The starting design was a helical minibinder of 76 residues, modelled against an Lrp/AsnC family transcriptional regulator from a Nitrososphaeria archaeon.

Target sequence: MKRLDELDLKILDELYENAGSSIPRLSKKLGVKQSKVYSRVKRLMRKGVITRMTIEVNEEALGYNVKAFVGVNVESLERDKAAEEIAKIPEVVLVSEVTGRFDMIVEVHVKSLEDLYSVVSKKIAILPGVSHTETFIQLKKRSTLRKFALIKQT

Starting design: SEELIRSFLKRQFPYLSSELFERLFAAIIAVDDGDDEGVERLYDAFFDVLAAGGSNEAAVERVEEVAREILRRRRQ

Predicted structure:
């Protein structure tokens, strides 16, 4: 597989910030022929470097006012099945199997604290092998735009 | 990944009719062998026609001509 070069990383940075960027805009901003930008974007998609293009949604506008992370501990023999079942829950947006104190961290988006309690107690905690849950309600989120082109190899 | 590439291409050529778009897309897929050169030639061919004042249909016809040339050479 061909290694990614600096142009590839700059294209990723631009599309990461705005997936709707046009080839003419990318070409102008990067100082590269449109045909080269097009071929590089297509190659990044073909090789699976760009897996999808999506939008970020203000979920509060849809009534999803509560976001939480649920730490879950599960008996070893039940862990894989519990993760699969948790991933099927509509209010669950991510299941991360992790190291450390919890076996997994589950990100949940709901409309109310009552809904959160219901998901945790009636959909997660009742699964076979679940021994403990601990819920962390998100109070504030701070994020930065990820950059790829400024990463140096040693 | 064909569907991702198709969606991306549609956004870059919103002014093409569905027929012209599908012809353009088919030509690009046909020449795409993992090397950039063929696809770049098709892109340049399309916009060279538009820059010369040609129609969208003329641009797609030129792309199809260049694609056939590329594929013919590869068969030799």
């Amino acid at each position: 597989m061909k290694r990614l070069d600096e142009l590839d990383l700059k294209i990723l940075d631009e599309l990461y910030e705005n997936a709707g960027s046009s080839i003419p805009r990318l070409s102008k901003k990067l100082g590269v022929k449109q045909s080269k930008v097009y071929s590089r974007v297509k190659r990044l998609m073909r090789k699976g470097v760009i897996t999808r293009m999506t939008i970020e949604v203000n979920e509060e506008a849809l009534g999803y006012n509560v976001k939480a992370f649920v730490g879950v501990n599960v008996e070893s023999l039940e862990r894989d099945k519990a993760a699969e079942e948790i991933a099927k829950i509509p209010e669950v947006v991510l299941v991360s199997e992790v190291t450390g104190r919890f076996d997994m961290i589950v990100e949940v988006h709901v409309k109310s604290l009552e809904d959160l309690y219901s998901v945790v107690s009636k959909k997660i905690a009742i699964l076979p092998g679940v021994s403990h849950t601990e819920t962390f309600i998100q109070l504030k989120k701070r994020s930065t735009l990820r950059k790829f082109a400024l990463i140096k190899q040693t | 990944s064909e569907e991702l590439i198709r969606s991306f291409l549609k956004r870059q050529f919103p002014y093409l009719s569905s027929e012209l778009f599908e012809r353009l897309f088919a030509a690009i897929i046909a020449v795409d062998d993992g090397d950039d050169e063929g696809v770049e030639r098709l892109y340049d061919a399309f916009f060279d026609v538009l820059a010369a004042g040609g129609s969208n249909e003329a641009a797609v016809e030129r792309v199809e001509e260049v694609a056939r040339e590329i594929l013919r050479r590869r068969r030799q």

The binder's first helix lay against a largely nonpolar target patch including Ile23, Tyr38, Val41 and Met45. Its third helix followed the target's Gln34, Ser35 and Ser39, while a loop reached the target's Lys42 and Arg46. All structures and binding effects described here were predicted by computation, not measured in a laboratory. Throughout, edited residues belong to the binder and their contact partners to the target.

## Round 1: positions 4, 12 and 33

The edits were leucine 4 to glutamine, glutamine 12 to leucine and aspartate 33 to tyrosine. Leu4 had rested on Met45 and Ile50 through Arg52, Gln12 had hydrogen-bonded to the Ile23 backbone, and Asp33 had grazed Arg46. The variant was expected to fall far short of the starting design in binding. No reliable complex emerged, possibly because both nonpolar packing and a hydrogen bond were sacrificed.

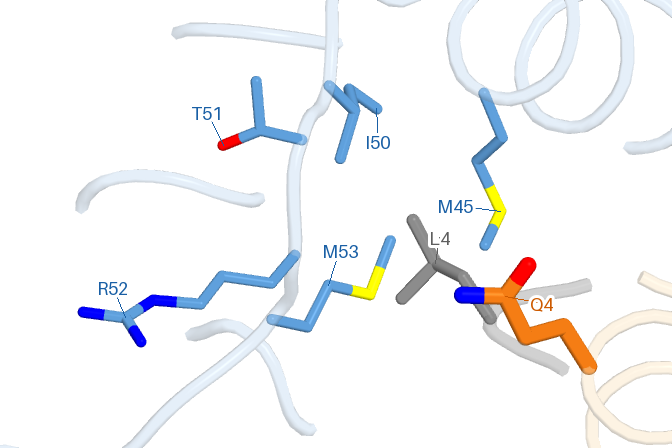
Leucine 4 to glutamine near the target's Met45 and Ile50, with the old side chain gray, the new one orange and target residues blue. The close-ups each come from a single predicted structure, whose polar contacts are dashed; the text counts only contacts that most of the models share.

## Round 2: positions 5, 8 and 39

Isoleucine 5 and phenylalanine 8 were changed to valine, and valine 39 to tryptophan. Ile5 had touched Lys42 and Met45, Phe8 the nonpolar patch, and Val39 Tyr38, Ser39 and Lys42. Predicted binding was far weaker, with no dependable pose. The valines may have left gaps, or the tryptophan crowded the interface.

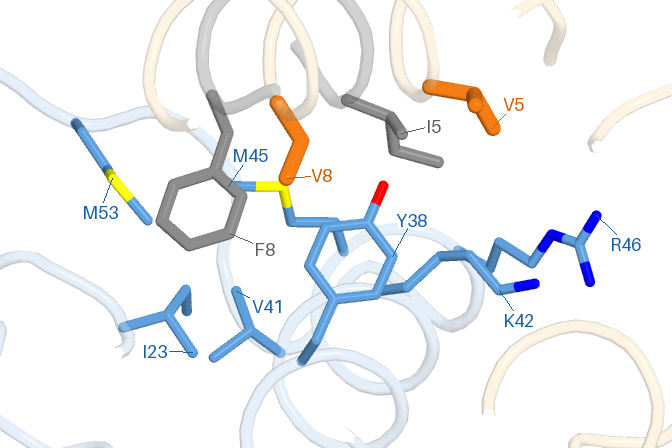
Phenylalanine 8 and isoleucine 5 to valine, near the target's Tyr38 and Met45.

## Round 3: positions 28, 46 and 51

This round changed isoleucine 28 to phenylalanine, phenylalanine 46 to tyrosine and alanine 51 to glutamate. Only Ile28 had steadily touched the target, at Tyr38. The combination was predicted to enhance affinity and became the current lead. Phe28 still met Tyr38, and the other two stayed off the interface, while the binder's Gln12 lost its backbone hydrogen bond. Aromatic packing may have helped, but no edit was tested alone.

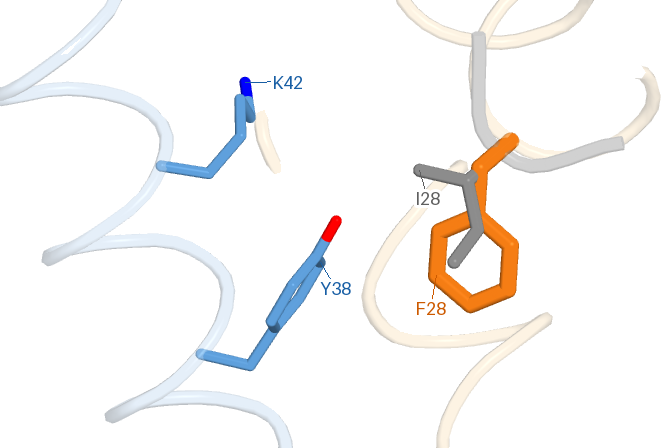
Isoleucine 28 to phenylalanine, with the target's Tyr38 and Lys42.

## Round 4: position 12

The edit was glutamine 12 to arginine, at a residue that lay against Ile23. The variant likely ranked above the current lead as a binder, and replaced it. Arg12 touched Ile23 and Pro24 and hydrogen-bonded to Gln34, suggesting that its length let it combine packing with a distant polar contact. The binder's Glu40 also gained a salt bridge to the target's Lys36.

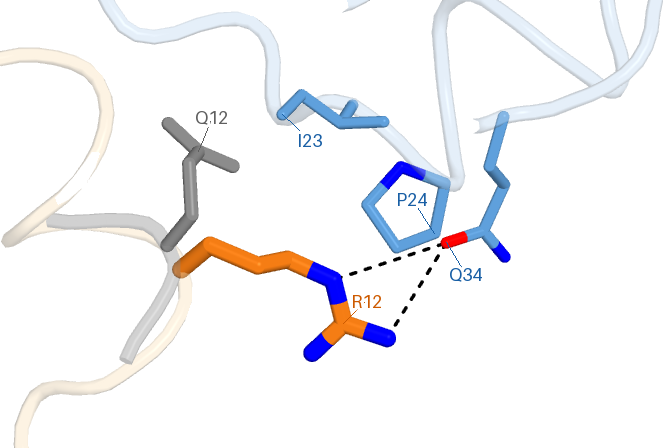
Glutamine 12 to arginine, with the target's Ile23, Pro24 and Gln34.

## Round 5: position 12

Changing arginine 12 to asparagine altered the residue spanning Ile23, Pro24 and Gln34. This was predicted to be detrimental to binding, relative to the current lead. Asn12 touched Tyr38 instead, apparently too short to reach the former partners.

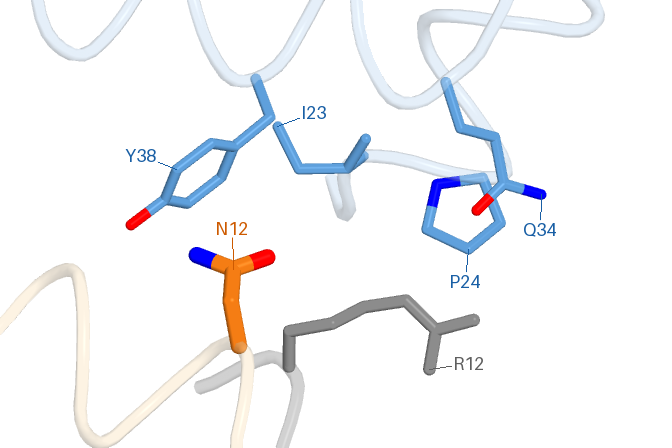
Arginine 12 to asparagine, with the target's Ile23, Gln34 and Tyr38.

## Round 6: position 43

The edit was tyrosine 43 to tryptophan. The tyrosine had nestled against Ile23, Ser35 and Tyr38 and hydrogen-bonded to Gln34. Binding was expected to fall well below that of the current lead, and the binder could not be placed reliably. The larger ring, lacking a hydroxyl, probably fitted this niche poorly.

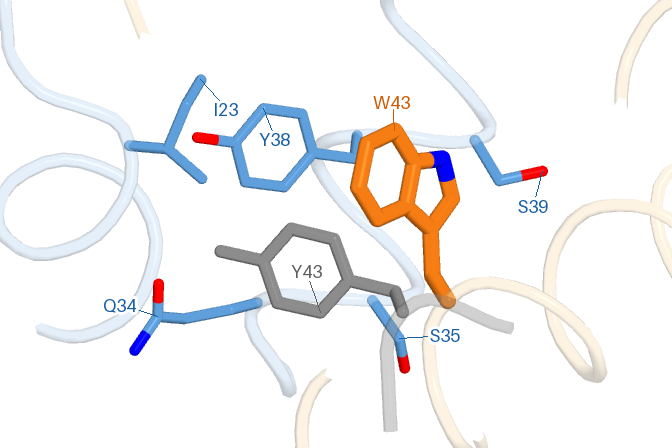
Tyrosine 43 to tryptophan, with the target's Ile23, Gln34, Ser35 and Tyr38.

## Round 7: positions 5, 11 and 12

The edits were isoleucine 5 to leucine, arginine 11 to glutamine and arginine 12 to glutamate. Ile5 had contacted Lys42, Met45 and Arg46, Arg11 had hydrogen-bonded to the backbone of Ala19 through Ser21, and Arg12 to Gln34. This variant was modelled as binding much more weakly. Leu5 kept only Met45, Gln11 disengaged, and Glu12 lay on Ile23 and Tyr38. Losing both arginines' hydrogen bonds plausibly contributed.

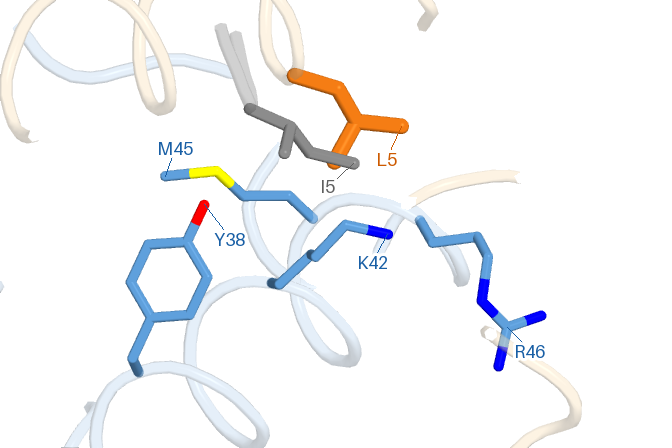
Isoleucine 5 to leucine, with the target's Lys42, Met45 and Arg46.

## Round 8: positions 1, 11 and 40

Serine 1 to phenylalanine accompanied arginine 11 to leucine and glutamate 40 to glutamine. Ser1 had brushed Met45 and Arg46, Arg11 had held the loop around Gly20, and Glu40 had bonded to Lys36 and Ser39. The set was predicted to lower affinity sharply and gave no trustworthy pose. Leucine's side chain cannot hydrogen-bond, and glutamine cannot form a salt bridge, so either loss may have mattered.

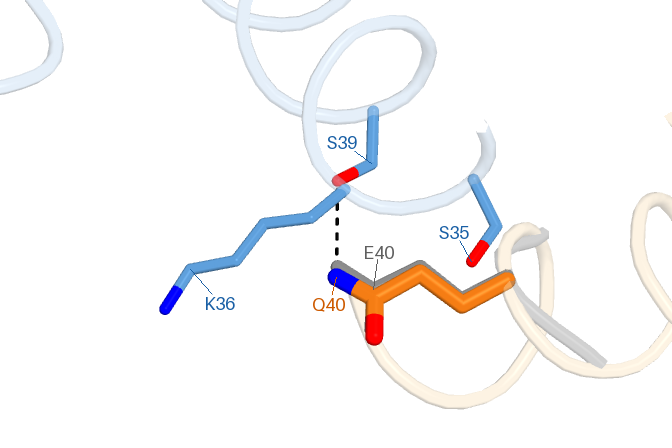
Glutamate 40 to glutamine, with the target's Ser35, Lys36 and Ser39.

## Round 9: positions 8, 12 and 40

This round combined phenylalanine 8 to isoleucine, arginine 12 to lysine and glutamate 40 to glutamine. The original residues had engaged the nonpolar patch, Gln34 and Lys36, respectively. The variant likely ranked far below the current lead as a binder, and its placement was uncertain. Modest substitutions may have added up, removing an aromatic ring, a guanidinium group and a negative charge.

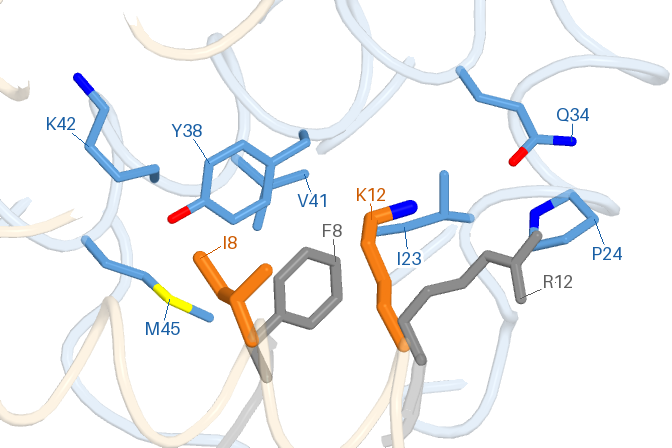
Phenylalanine 8 to isoleucine and arginine 12 to lysine, overlaid on the lead's pose near the target's Ile23, Gln34 and Tyr38.

## Round 10: positions 11, 40 and 43

The edits were arginine 11 to isoleucine, glutamate 40 to histidine and tyrosine 43 to lysine. These residues had hydrogen-bonded to the Gly20 loop, Ser39 and Gln34, respectively. The change was predicted to be highly detrimental to binding, leaving no credible complex. Besides disrupting those bonds, it may have put unfavorable positive charge near the target's Lys33 and Lys36.

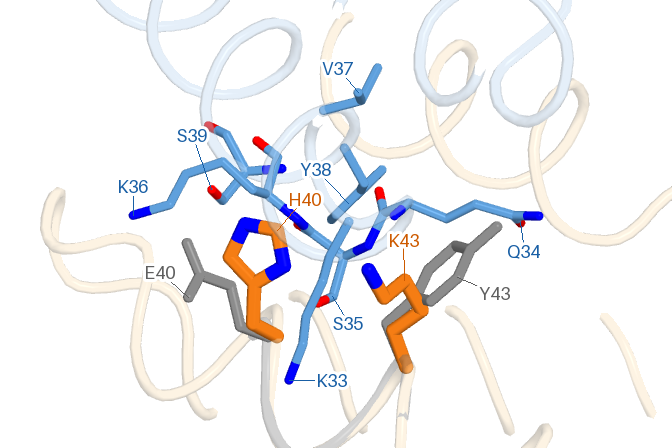
Glutamate 40 to histidine and tyrosine 43 to lysine, overlaid on the lead's pose near the target's Gln34, Lys36 and Ser39.

## Round 11: positions 36, 40 and 44

This round changed aspartate 36 to histidine, glutamate 40 to alanine and aspartate 44 to glutamate. Asp36 had paired with Arg43, Glu40 with Lys36, and Asp44 with Ser35. The variant was expected to trail the current lead widely in binding. No pose was convincing, perhaps because the third helix lost acids that complemented this basic surface.

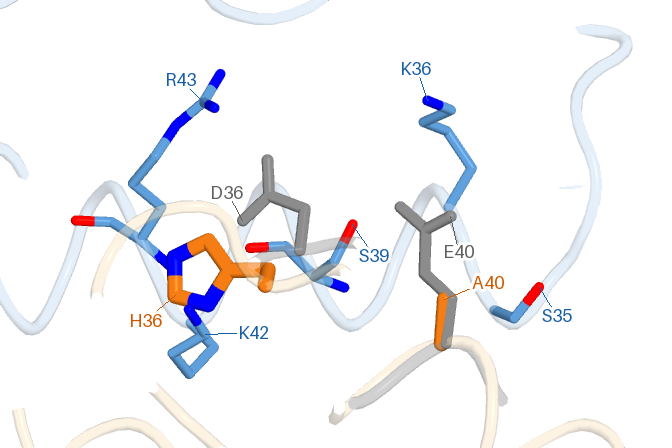
Aspartate 36 to histidine and glutamate 40 to alanine, overlaid on the lead's pose near the target's Lys36 and Arg43.

## Round 12: position 32

The edit was aspartate 32 to glutamine, at a loop residue that formed salt bridges with Lys42 and Arg46. Computed binding was weaker than for the current lead. Gln32 still touched both and hydrogen-bonded to Lys42, which suggested that neutral contact could not replace charge pairing.

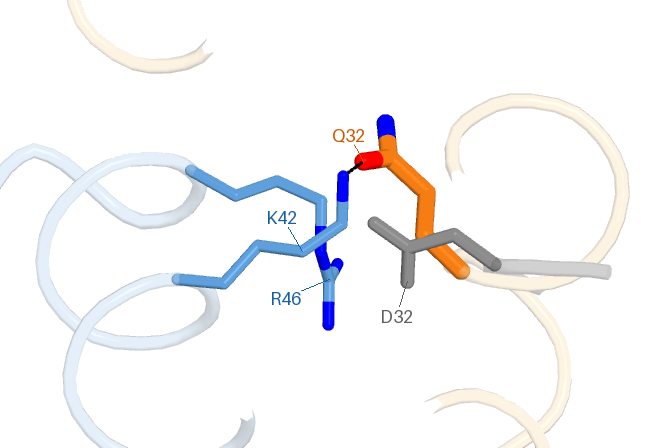
Aspartate 32 to glutamine, with the target's Lys42 and Arg46.

## Round 13: position 40

Changing glutamate 40 to leucine replaced the partner of Ser35, Lys36 and Ser39. The edit was predicted to lower affinity greatly, and no reliable arrangement was found. Leucine probably left these polar groups unsatisfied, and this single edit suggested that losing Glu40 had also contributed in rounds 8 to 11.

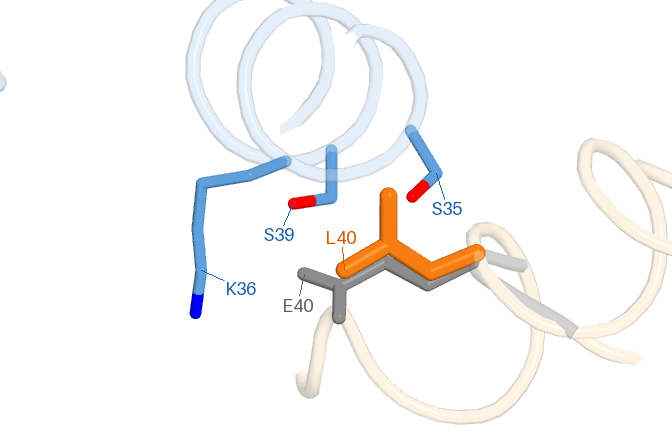
Glutamate 40 to leucine, overlaid on the lead's pose near the target's Ser35, Lys36 and Ser39.

## Round 14: positions 4, 5 and 8

The edits were leucine 4 to isoleucine, isoleucine 5 to lysine and phenylalanine 8 to leucine. All had touched Met45, with Leu4 extending to Ile50 and Arg52, and Phe8 to Ile23 and Met53. The variant likely ranked far beneath the current lead as a binder. Ile4 retained only Met45, Lys5 merely skimmed Arg46, and Leu8 missed Ile23 and Met53. Reduced nonpolar coverage was a plausible cause.

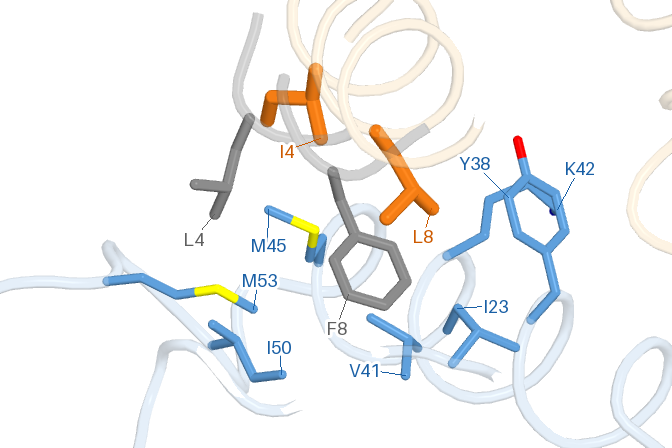
Phenylalanine 8 to leucine and leucine 4 to isoleucine, with the target's Ile23, Met45 and Ile50.

## Round 15: position 9

The edit was leucine 9 to threonine, at a residue resting on Tyr38. It was predicted to be roughly neutral for binding, and the current lead was kept. Thr9 maintained that contact and added a hydrogen bond to Tyr38, perhaps offsetting its smaller nonpolar surface.

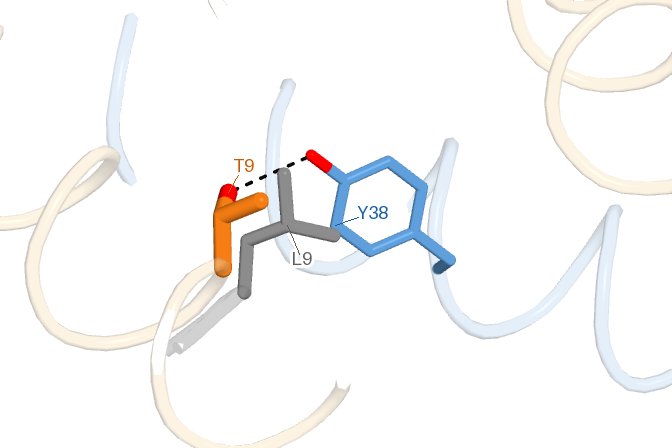
Leucine 9 to threonine, with the target's Tyr38.

## Round 16: positions 4, 5 and 32

Leucine 4 to alanine accompanied isoleucine 5 to methionine and aspartate 32 to serine. Leu4 and Ile5 had covered Met45, while Asp32 had paired with Lys42 and Arg46. Binding was expected to fall far short of the current lead, and the pose was unresolved. Lost packing and lost salt bridges may both have contributed.

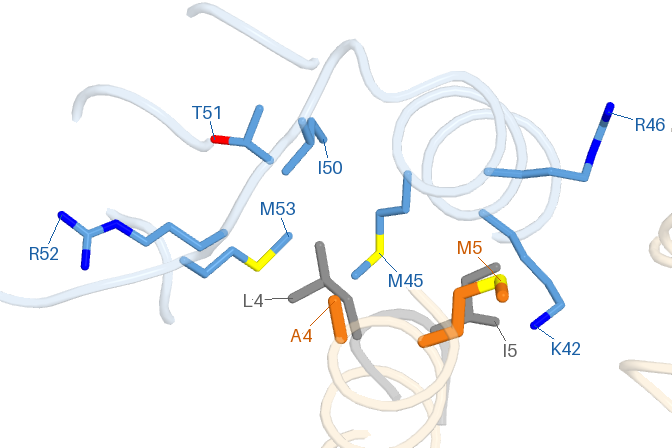
Isoleucine 5 to methionine and leucine 4 to alanine, with the target's Lys42, Met45 and Ile50.

## Round 17: positions 5, 8 and 43

Isoleucine 5 and phenylalanine 8 were changed to aspartate, and tyrosine 43 to histidine. Ile5 and Phe8 had lain on Met45, and Tyr43 had bonded to Gln34. The variant was modelled as binding far more weakly, without a dependable complex. Burying carboxylates against a nonpolar surface would probably have been costly, whatever the histidine did.

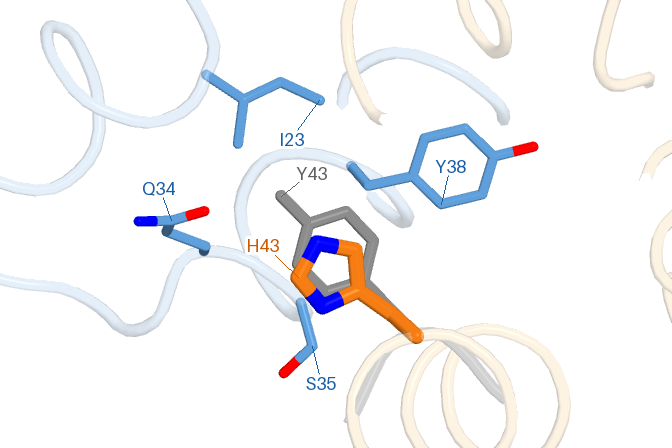
Tyrosine 43 to histidine, overlaid on the lead's pose near the target's Ile23, Gln34 and Tyr38.

## Round 18: position 8

The edit was phenylalanine 8 to leucine. The ring had spanned Ile23, Tyr38, Val41, Met45 and Met53. This variant was predicted to have lower affinity than the current lead. Leu8 touched only Tyr38, Lys42 and Met45, and the binder's Leu4 and Ile5 also lost contacts, suggesting that the ring helped seat the whole helix.

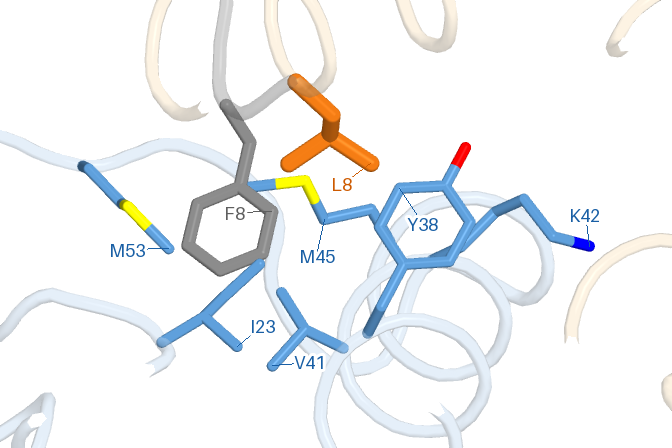
Phenylalanine 8 to leucine, with the target's Ile23, Tyr38, Val41, Met45 and Met53.

## The final design and the target's preferences

The best design came from round 4 and carried Arg12, Phe28, Tyr46 and Glu51. It was predicted to bind far better than the starting design, through a confidently modelled interface.

Final design: SEELIRSFLKRRFPYLSSELFERLFAAFIAVDDGDDEGVERLYDAYFDVLEAGGSNEAAVERVEEVAREILRRRRQ

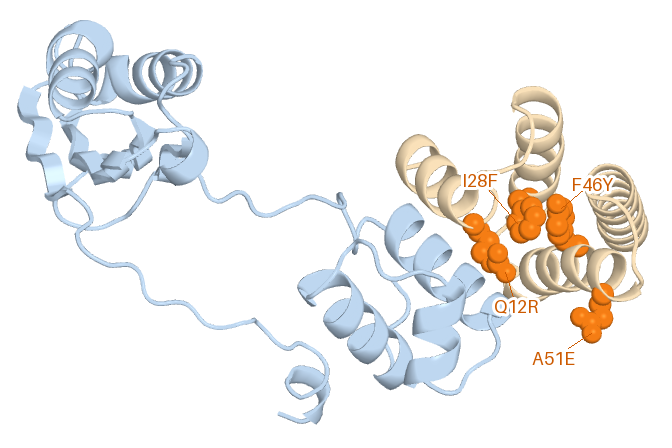
The final complex, with the target pale blue, the binder pale orange and side chains differing from the start as orange spheres.

The predictions favored phenylalanine at binder position 8 to fill the target's nonpolar patch, tyrosine at 43 beside its Gln34, and arginine at 12 to reach its Pro24 and Gln34. They also favored acids at binder positions 32 and 40, facing the target's Lys42, Arg46 and Lys36. Support for the binder's nonpolar Leu4, Ile5 and Phe28, backbone-bonding Arg11 and acidic Asp36 came only from combined edits, while position 9 tolerated threonine. The changes to avoid, on this computed evidence, were shrinking the side chains at binder positions 8 and 12, enlarging the ring at 43, and neutralizing the acids at 32 and 40.